The target is the C-terminal domain-containing portion of large ribosomal subunit protein uL11, or possibly just one domain of that protein, from a diatom (Bacillariophyta).

Target sequence: MTPSASSLVMKALNEPVRDRKKEKNIVHNGNITLDQVIDIARQMRERSMAKELSGTVKEILGTANSIGCTVNGENPRDVQSAIDDGEVEIPDE

The binder is a nanobody (VHH) of 113 residues, numbered sequentially along the chain rather than by an antibody scheme.

Starting design: EVQLVESGGGVVQPGGSLRLSCVASRIKVRLTTNAWYRQTPGNQRDWLATIDGLGRTKYADSVKGRFTVSRDNAKNTVYLQMNSLRPEDTALYYCRDDTSGYWGQGTLVTVSS

The site spans helices and loops of the target, around N31 to R42, V71 to V79 and E87 to P91, and mixes acidic, polar and nonpolar side chains. The starting binder meets it mainly through CDR1 and CDR3, with L54 of CDR2 and framework residue V2 also in contact. All structures here are computed, so every effect on binding is a prediction and not a measurement.

## Mutant 1: G53A/L54Y

The predicted verdict on G53A/L54Y is strongly detrimental relative to the starting design. In CDR2, G53 grazes target T33 and N72, while L54 rests against target N31 and T33. Both mutations add bulk and may crowd this edge of the site, but the mutant has no reliable placement in which to check that.

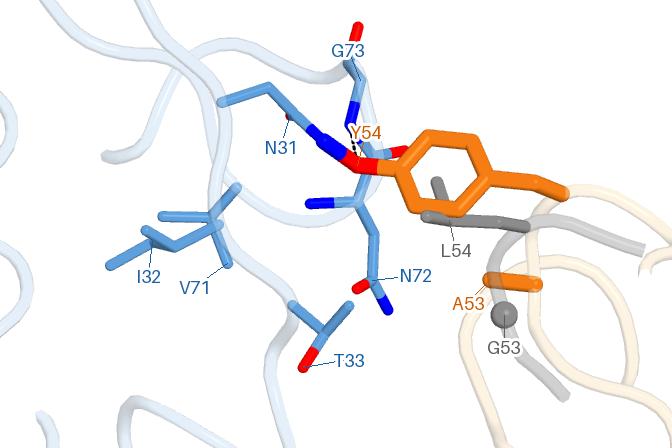
G53A/L54Y near target N31, T33 and N72, with old side chains in gray, new ones in orange and target residues in blue. In every panel, a dashed line is a polar contact in that particular model; the text goes by what most predictions agree on, which may be fewer bonds.

## Mutant 2: R26K/T99P

The binder bearing R26K/T99P is predicted to stick far worse than the starting design. R26 in CDR1 only brushes target G86 and E87, whereas T99 in CDR3 lies against target D35 and hydrogen-bonds to it. Proline has no hydrogen-bond donor and constrains the backbone, making it a plausible culprit, though the mutant's position on the target is unresolved.

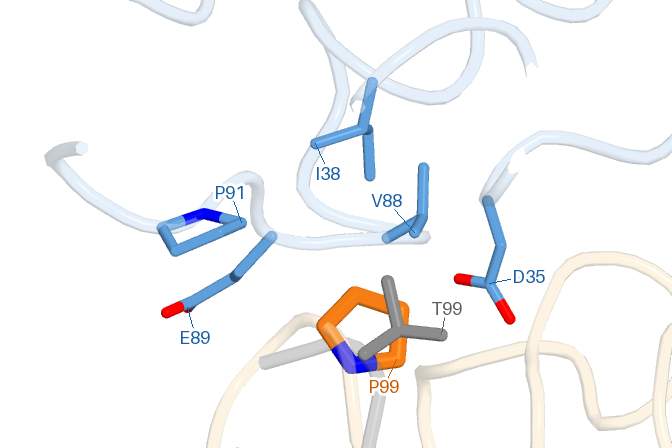
T99P with target D35, I38 and E89.

## Mutant 3: L31I/Y102F

Against the target, L31I/Y102F is expected to perform far worse than the starting design. L31 in CDR1 touches target E87 and V88, and its backbone bonds to target N72. Y102 in CDR3 leans on and hydrogen-bonds to target E89. The mutations look conservative, yet no dependable complex emerges. Isoleucine branches closer to the backbone and phenylalanine lacks the hydroxyl, and either could matter.

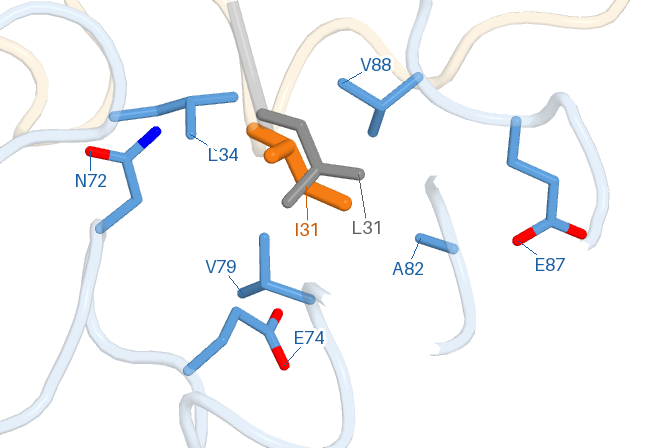
L31I among target L34, N72, E87 and V88.

## Mutant 4: K28R/G53E

K28R/G53E comes out as strongly detrimental in the prediction. K28 in CDR1 lies against target E87, their backbones joined by a hydrogen bond, and arginine keeps its charge. Glutamate at 53 brings bulk and negative charge toward an already acidic site, which may be the greater disturbance. The model cannot place the mutant with confidence, and the starting design stays.

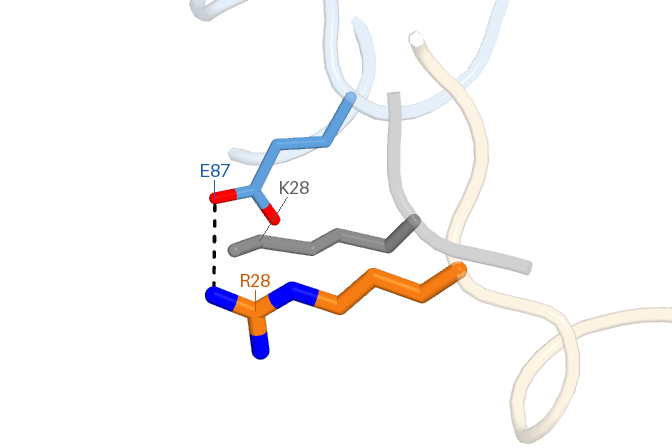
K28R beside target E87.

## Mutant 5: L31W/S100L

With L31W/S100L, the binder is predicted to stick better than the starting design. W31 keeps leucine's contact with target V88 and also lies against L34, N72, E74 and V79. In CDR3, S100 touches only target E89, while L100 extends to I90 and P91. Binder T33 also gains a backbone hydrogen bond to target D35.

In exchange, position 31 loses its backbone bond to N72 and its contact with E87, and binder I27 no longer rests on E87, nor does K28 bond to its backbone. Burying more nonpolar surface probably outweighs these losses, although the two mutations cannot be credited separately. Both carry forward in the best design so far.

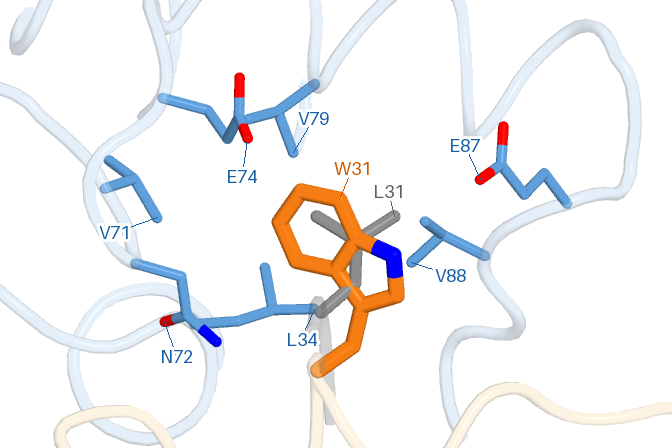
L31W among target L34, N72, E74, V79 and V88.

## Mutant 6: L54G/T99S

The computed performance of L54G/T99S is far worse than that of the best design so far. Glycine removes the side chain that covers target T33. Serine keeps a hydroxyl that could bond to target D35 but drops threonine's methyl group. No trustworthy arrangement is found, perhaps because both mutations take away packing surface.

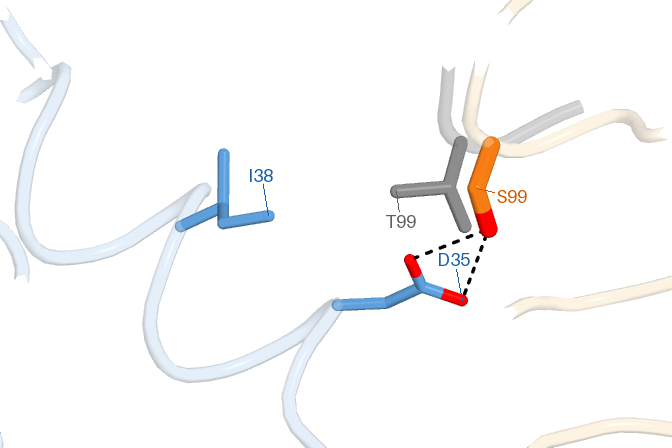
T99S near target D35 and I38.

## Mutant 7: G53Y/L100N

For G53Y/L100N, the predicted verdict is strongly detrimental. Asparagine puts a polar amide where L100 covers target E89, I90 and P91, and tyrosine adds a large ring near target T33 and N72. The binder's placement becomes uncertain, as it does with alanine or glutamate at 53. That position may have room only for glycine, but each replacement comes with a second mutation.

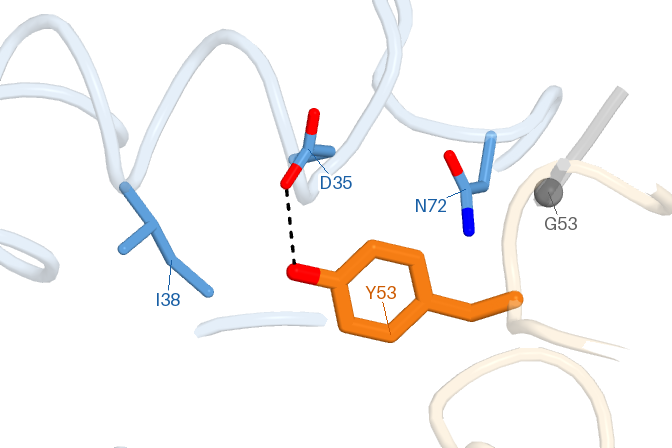
G53Y near target D35, I38 and N72.

## Mutant 8: T33S/Y102N

The binder bearing T33S/Y102N is expected to stick far worse than the best design so far. Binder T33 bonds to target D35 through both backbone and side chain, which serine could in principle do too. Asparagine is much shorter than Y102 and may fail to reach target E89. With no credible bound structure, the cause remains open.

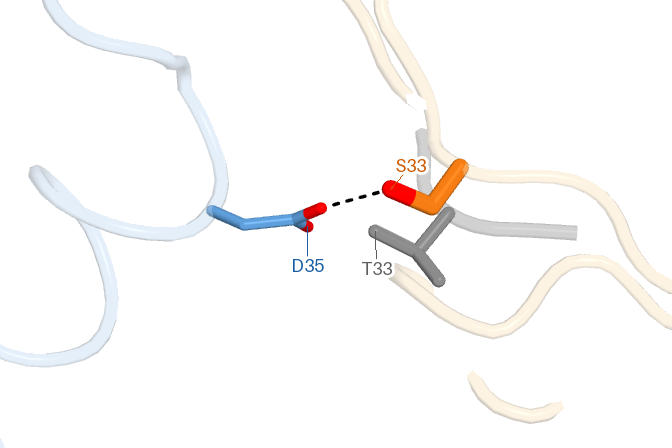
T33S beside target D35.

## Mutant 9: T32Y/R56N

Against the target, T32Y/R56N is predicted to perform far better than the best design so far. T32 in CDR1 only skims target D35, but Y32 reaches across to hydrogen-bond with the backbone of target E89. In CDR2, R56 makes slight contact with target T33, and N56 has no lasting contact.

A rigid ring carrying a hydroxyl suits a backbone partner some distance away. The new bond is the likeliest source of the gain, though an indirect effect of R56N is not excluded. Both mutations join L31W/S100L in the best design so far.

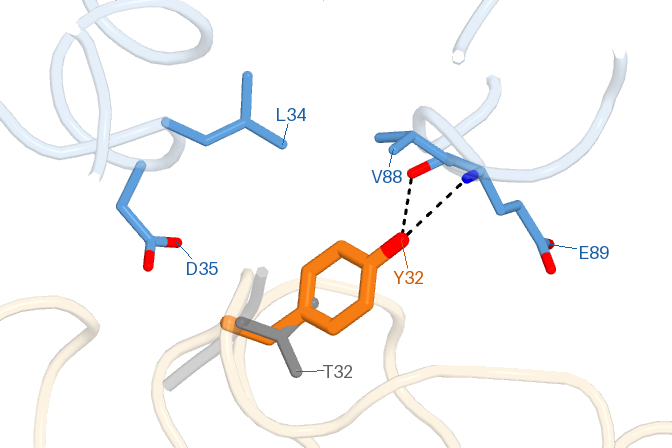
T32Y among target L34, D35, V88 and E89.

## Mutant 10: Y32D/Y102S

The modelled effect of Y32D/Y102S is strongly detrimental. Both tyrosine bonds to target E89 disappear: D32 merely grazes target L34 and D35, and S102 holds no stable contact. Short side chains apparently cannot span these gaps, and D32 brings a like charge near D35.

CDR1 contacts shift too. R30 loses its bond to the backbone of target N72, and W31 leaves target L34. A restored contact between K28 and target E87 and a W31 backbone bond to N72 do not compensate.

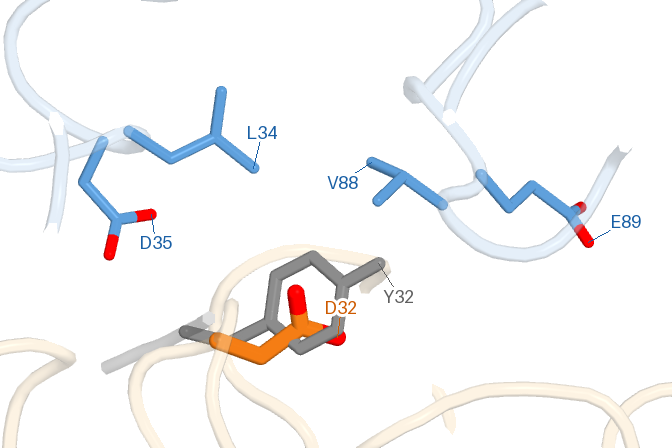
Y32D with target L34, D35, V88 and E89.

## Mutant 11: Y32F/L100F

Carrying Y32F/L100F, the binder is predicted to stick far worse than the best design so far. F32 keeps the ring but lacks the hydroxyl needed to bond to the backbone of target E89. F100 stays nonpolar but may be too broad for the surface leucine covers. These are inferences from chemistry, since the mutant does not settle convincingly on the target.

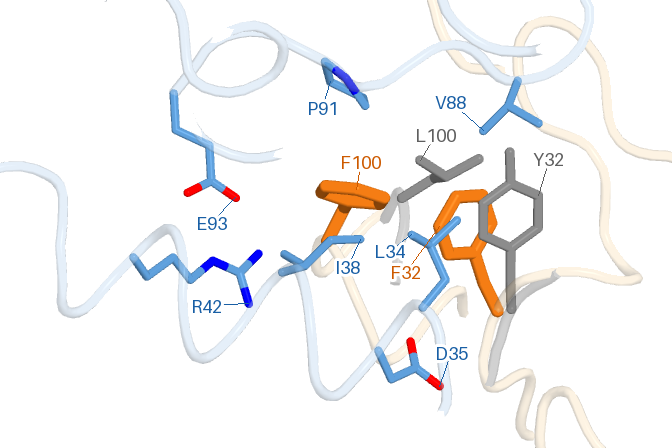
Y32F/L100F near target L34, D35, I38, V88 and P91.

## Mutant 12: Y32W/L100G

In the prediction, Y32W/L100G performs far worse than the best design so far, and its docking is unreliable. Tryptophan can donate a hydrogen bond, but from a different spot than the tyrosine hydroxyl, so it may miss the backbone of target E89. Glycine gives up the side chain lying over target E89, I90 and P91.

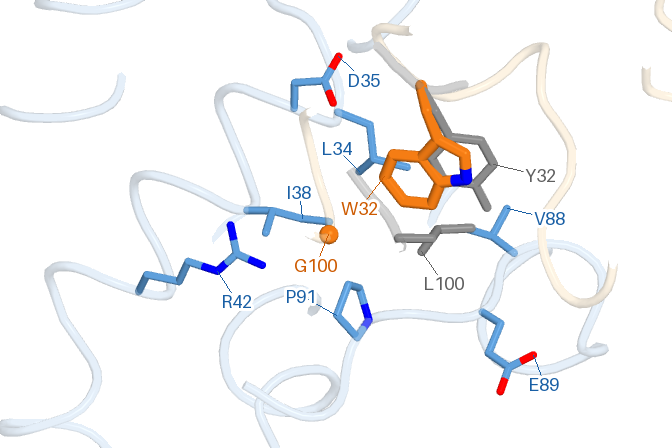
Y32W/L100G near target L34, D35, V88, E89 and P91.

## Mutant 13: R30V/T33K

The computed verdict on R30V/T33K is strongly detrimental. R30 in CDR1 forms a salt bridge with target E74 and hydrogen bonds with target N72, whereas V30 only brushes N72. K33 replaces threonine's hydrogen bonds to target D35 with packing there and salt bridges to D35 and D39.

Meanwhile, binder T99 loses its hold on D35, and binder D52 ends up near that like charge. The new salt bridges seem unable to repay the loss of R30's interactions and of the threonine bonds around D35.

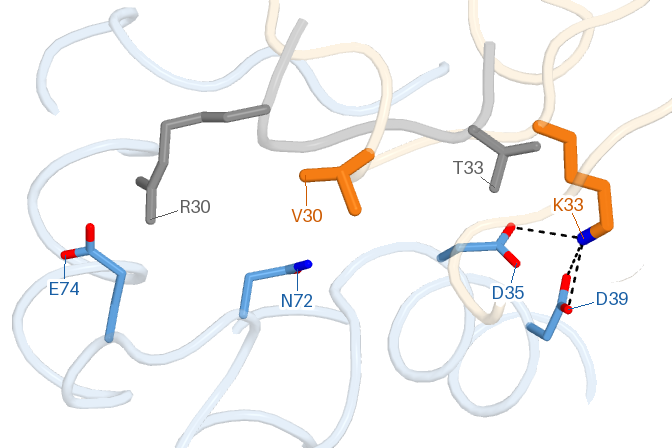
R30V/T33K with target D35, D39, N72 and E74.

## Mutant 14: R30K/Y102D

The binder bearing R30K/Y102D is expected to stick worse than the best design so far. K30 keeps its own backbone bond to target N72 but loses the E74 salt bridge and the bond to N72's backbone. Charge alone seems insufficient, as lysine lacks arginine's broad array of donors. D102 has no persistent contact and would be repelled by target E89, tyrosine's partner. W31 gains a backbone bond to N72, which does not make up the difference.

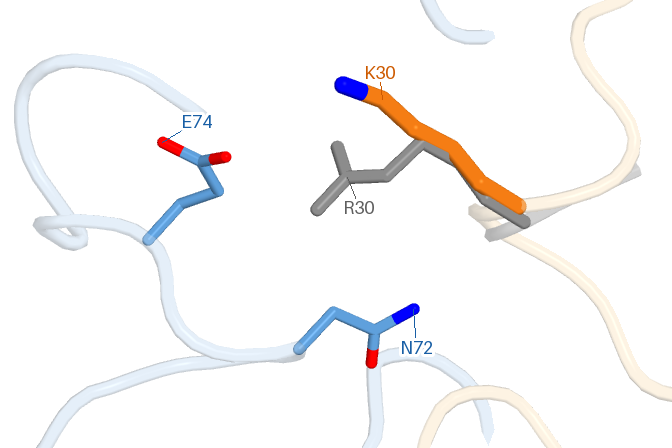
R30K beside target N72 and E74.

## Mutant 15: L100Y/Y102D

Against the target, L100Y/Y102D is computed to perform far worse than the best design so far. Both CDR3 side chains that meet target E89 change, and no well-supported complex results. Tyrosine may fit leucine's place poorly, as suspected for phenylalanine, while aspartate again puts a short acid in place of E89's hydrogen-bond partner.

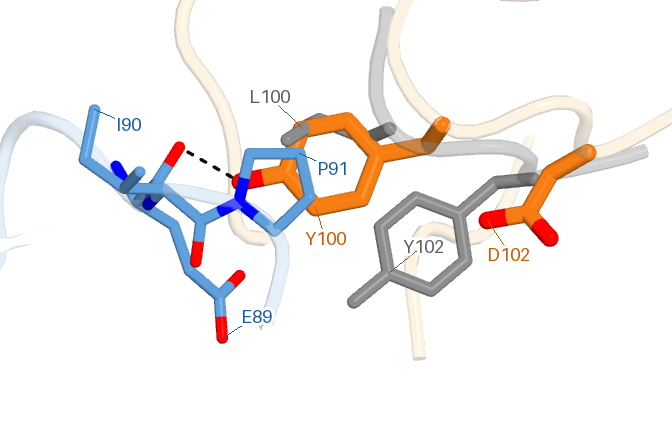
L100Y/Y102D near target E89, I90 and P91.

## Mutant 16: L100I/Y102R

The predicted effect of L100I/Y102R is strongly detrimental. I100 only skims target E89 and P91 and loses I90, suggesting that leucine's shape matters as well as its nonpolar character. R102 finds no consistent partner, even though its charge complements E89. Binder R30 also loses its bond to the backbone of target N72.

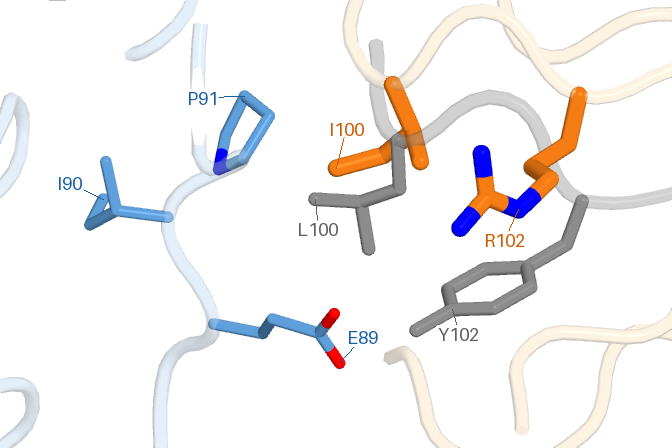
L100I/Y102R near target E89, I90 and P91.

## The resulting design

The best design overall carries L31W/T32Y/R56N/S100L. It is predicted to bind far better than the starting design, with moderate confidence in the modelled interface.

Final design: EVQLVESGGGVVQPGGSLRLSCVASRIKVRWYTNAWYRQTPGNQRDWLATIDGLGNTKYADSVKGRFTVSRDNAKNTVYLQMNSLRPEDTALYYCRDDTLGYWGQGTLVTVSS

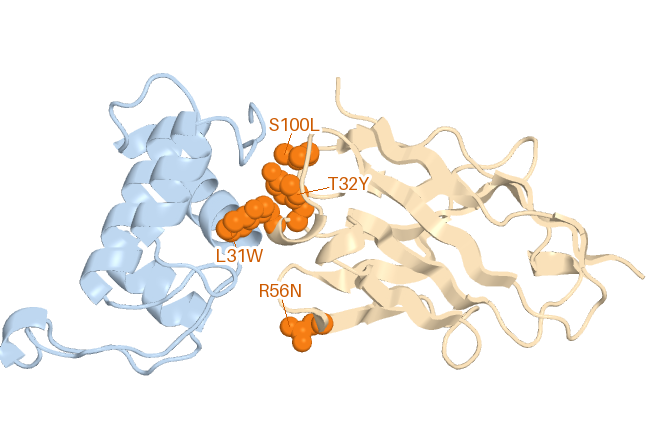
The whole final complex, with the target in pale blue, the binder in pale orange and side chains that differ from the start as orange spheres.

## What the target wants

The predictions favor an interface carried by binder positions 30 to 33 in CDR1 and 99, 100 and 102 in CDR3. Nonpolar contact comes from tryptophan at 31, against target L34, V79 and V88, and leucine at 100, over target E89, I90 and P91. L54 adds a peripheral contact with target T33.

The acidic residues are best served by well-placed donors: arginine at 30 for target E74 and N72, threonines at 33 and 99 for target D35, and tyrosines at 32 and 102 for the backbone and side chain of target E89.

The predictions disfavor mutants that shorten those tyrosines or remove their hydroxyls, introduce acids near the target's own, enlarge G53, or replace L100 with a ring, a polar group, glycine or even isoleucine. Adding positive charge at 33 or 102 brings no expected gain either. Because every mutant changes two positions, these preferences for individual residues remain inferences.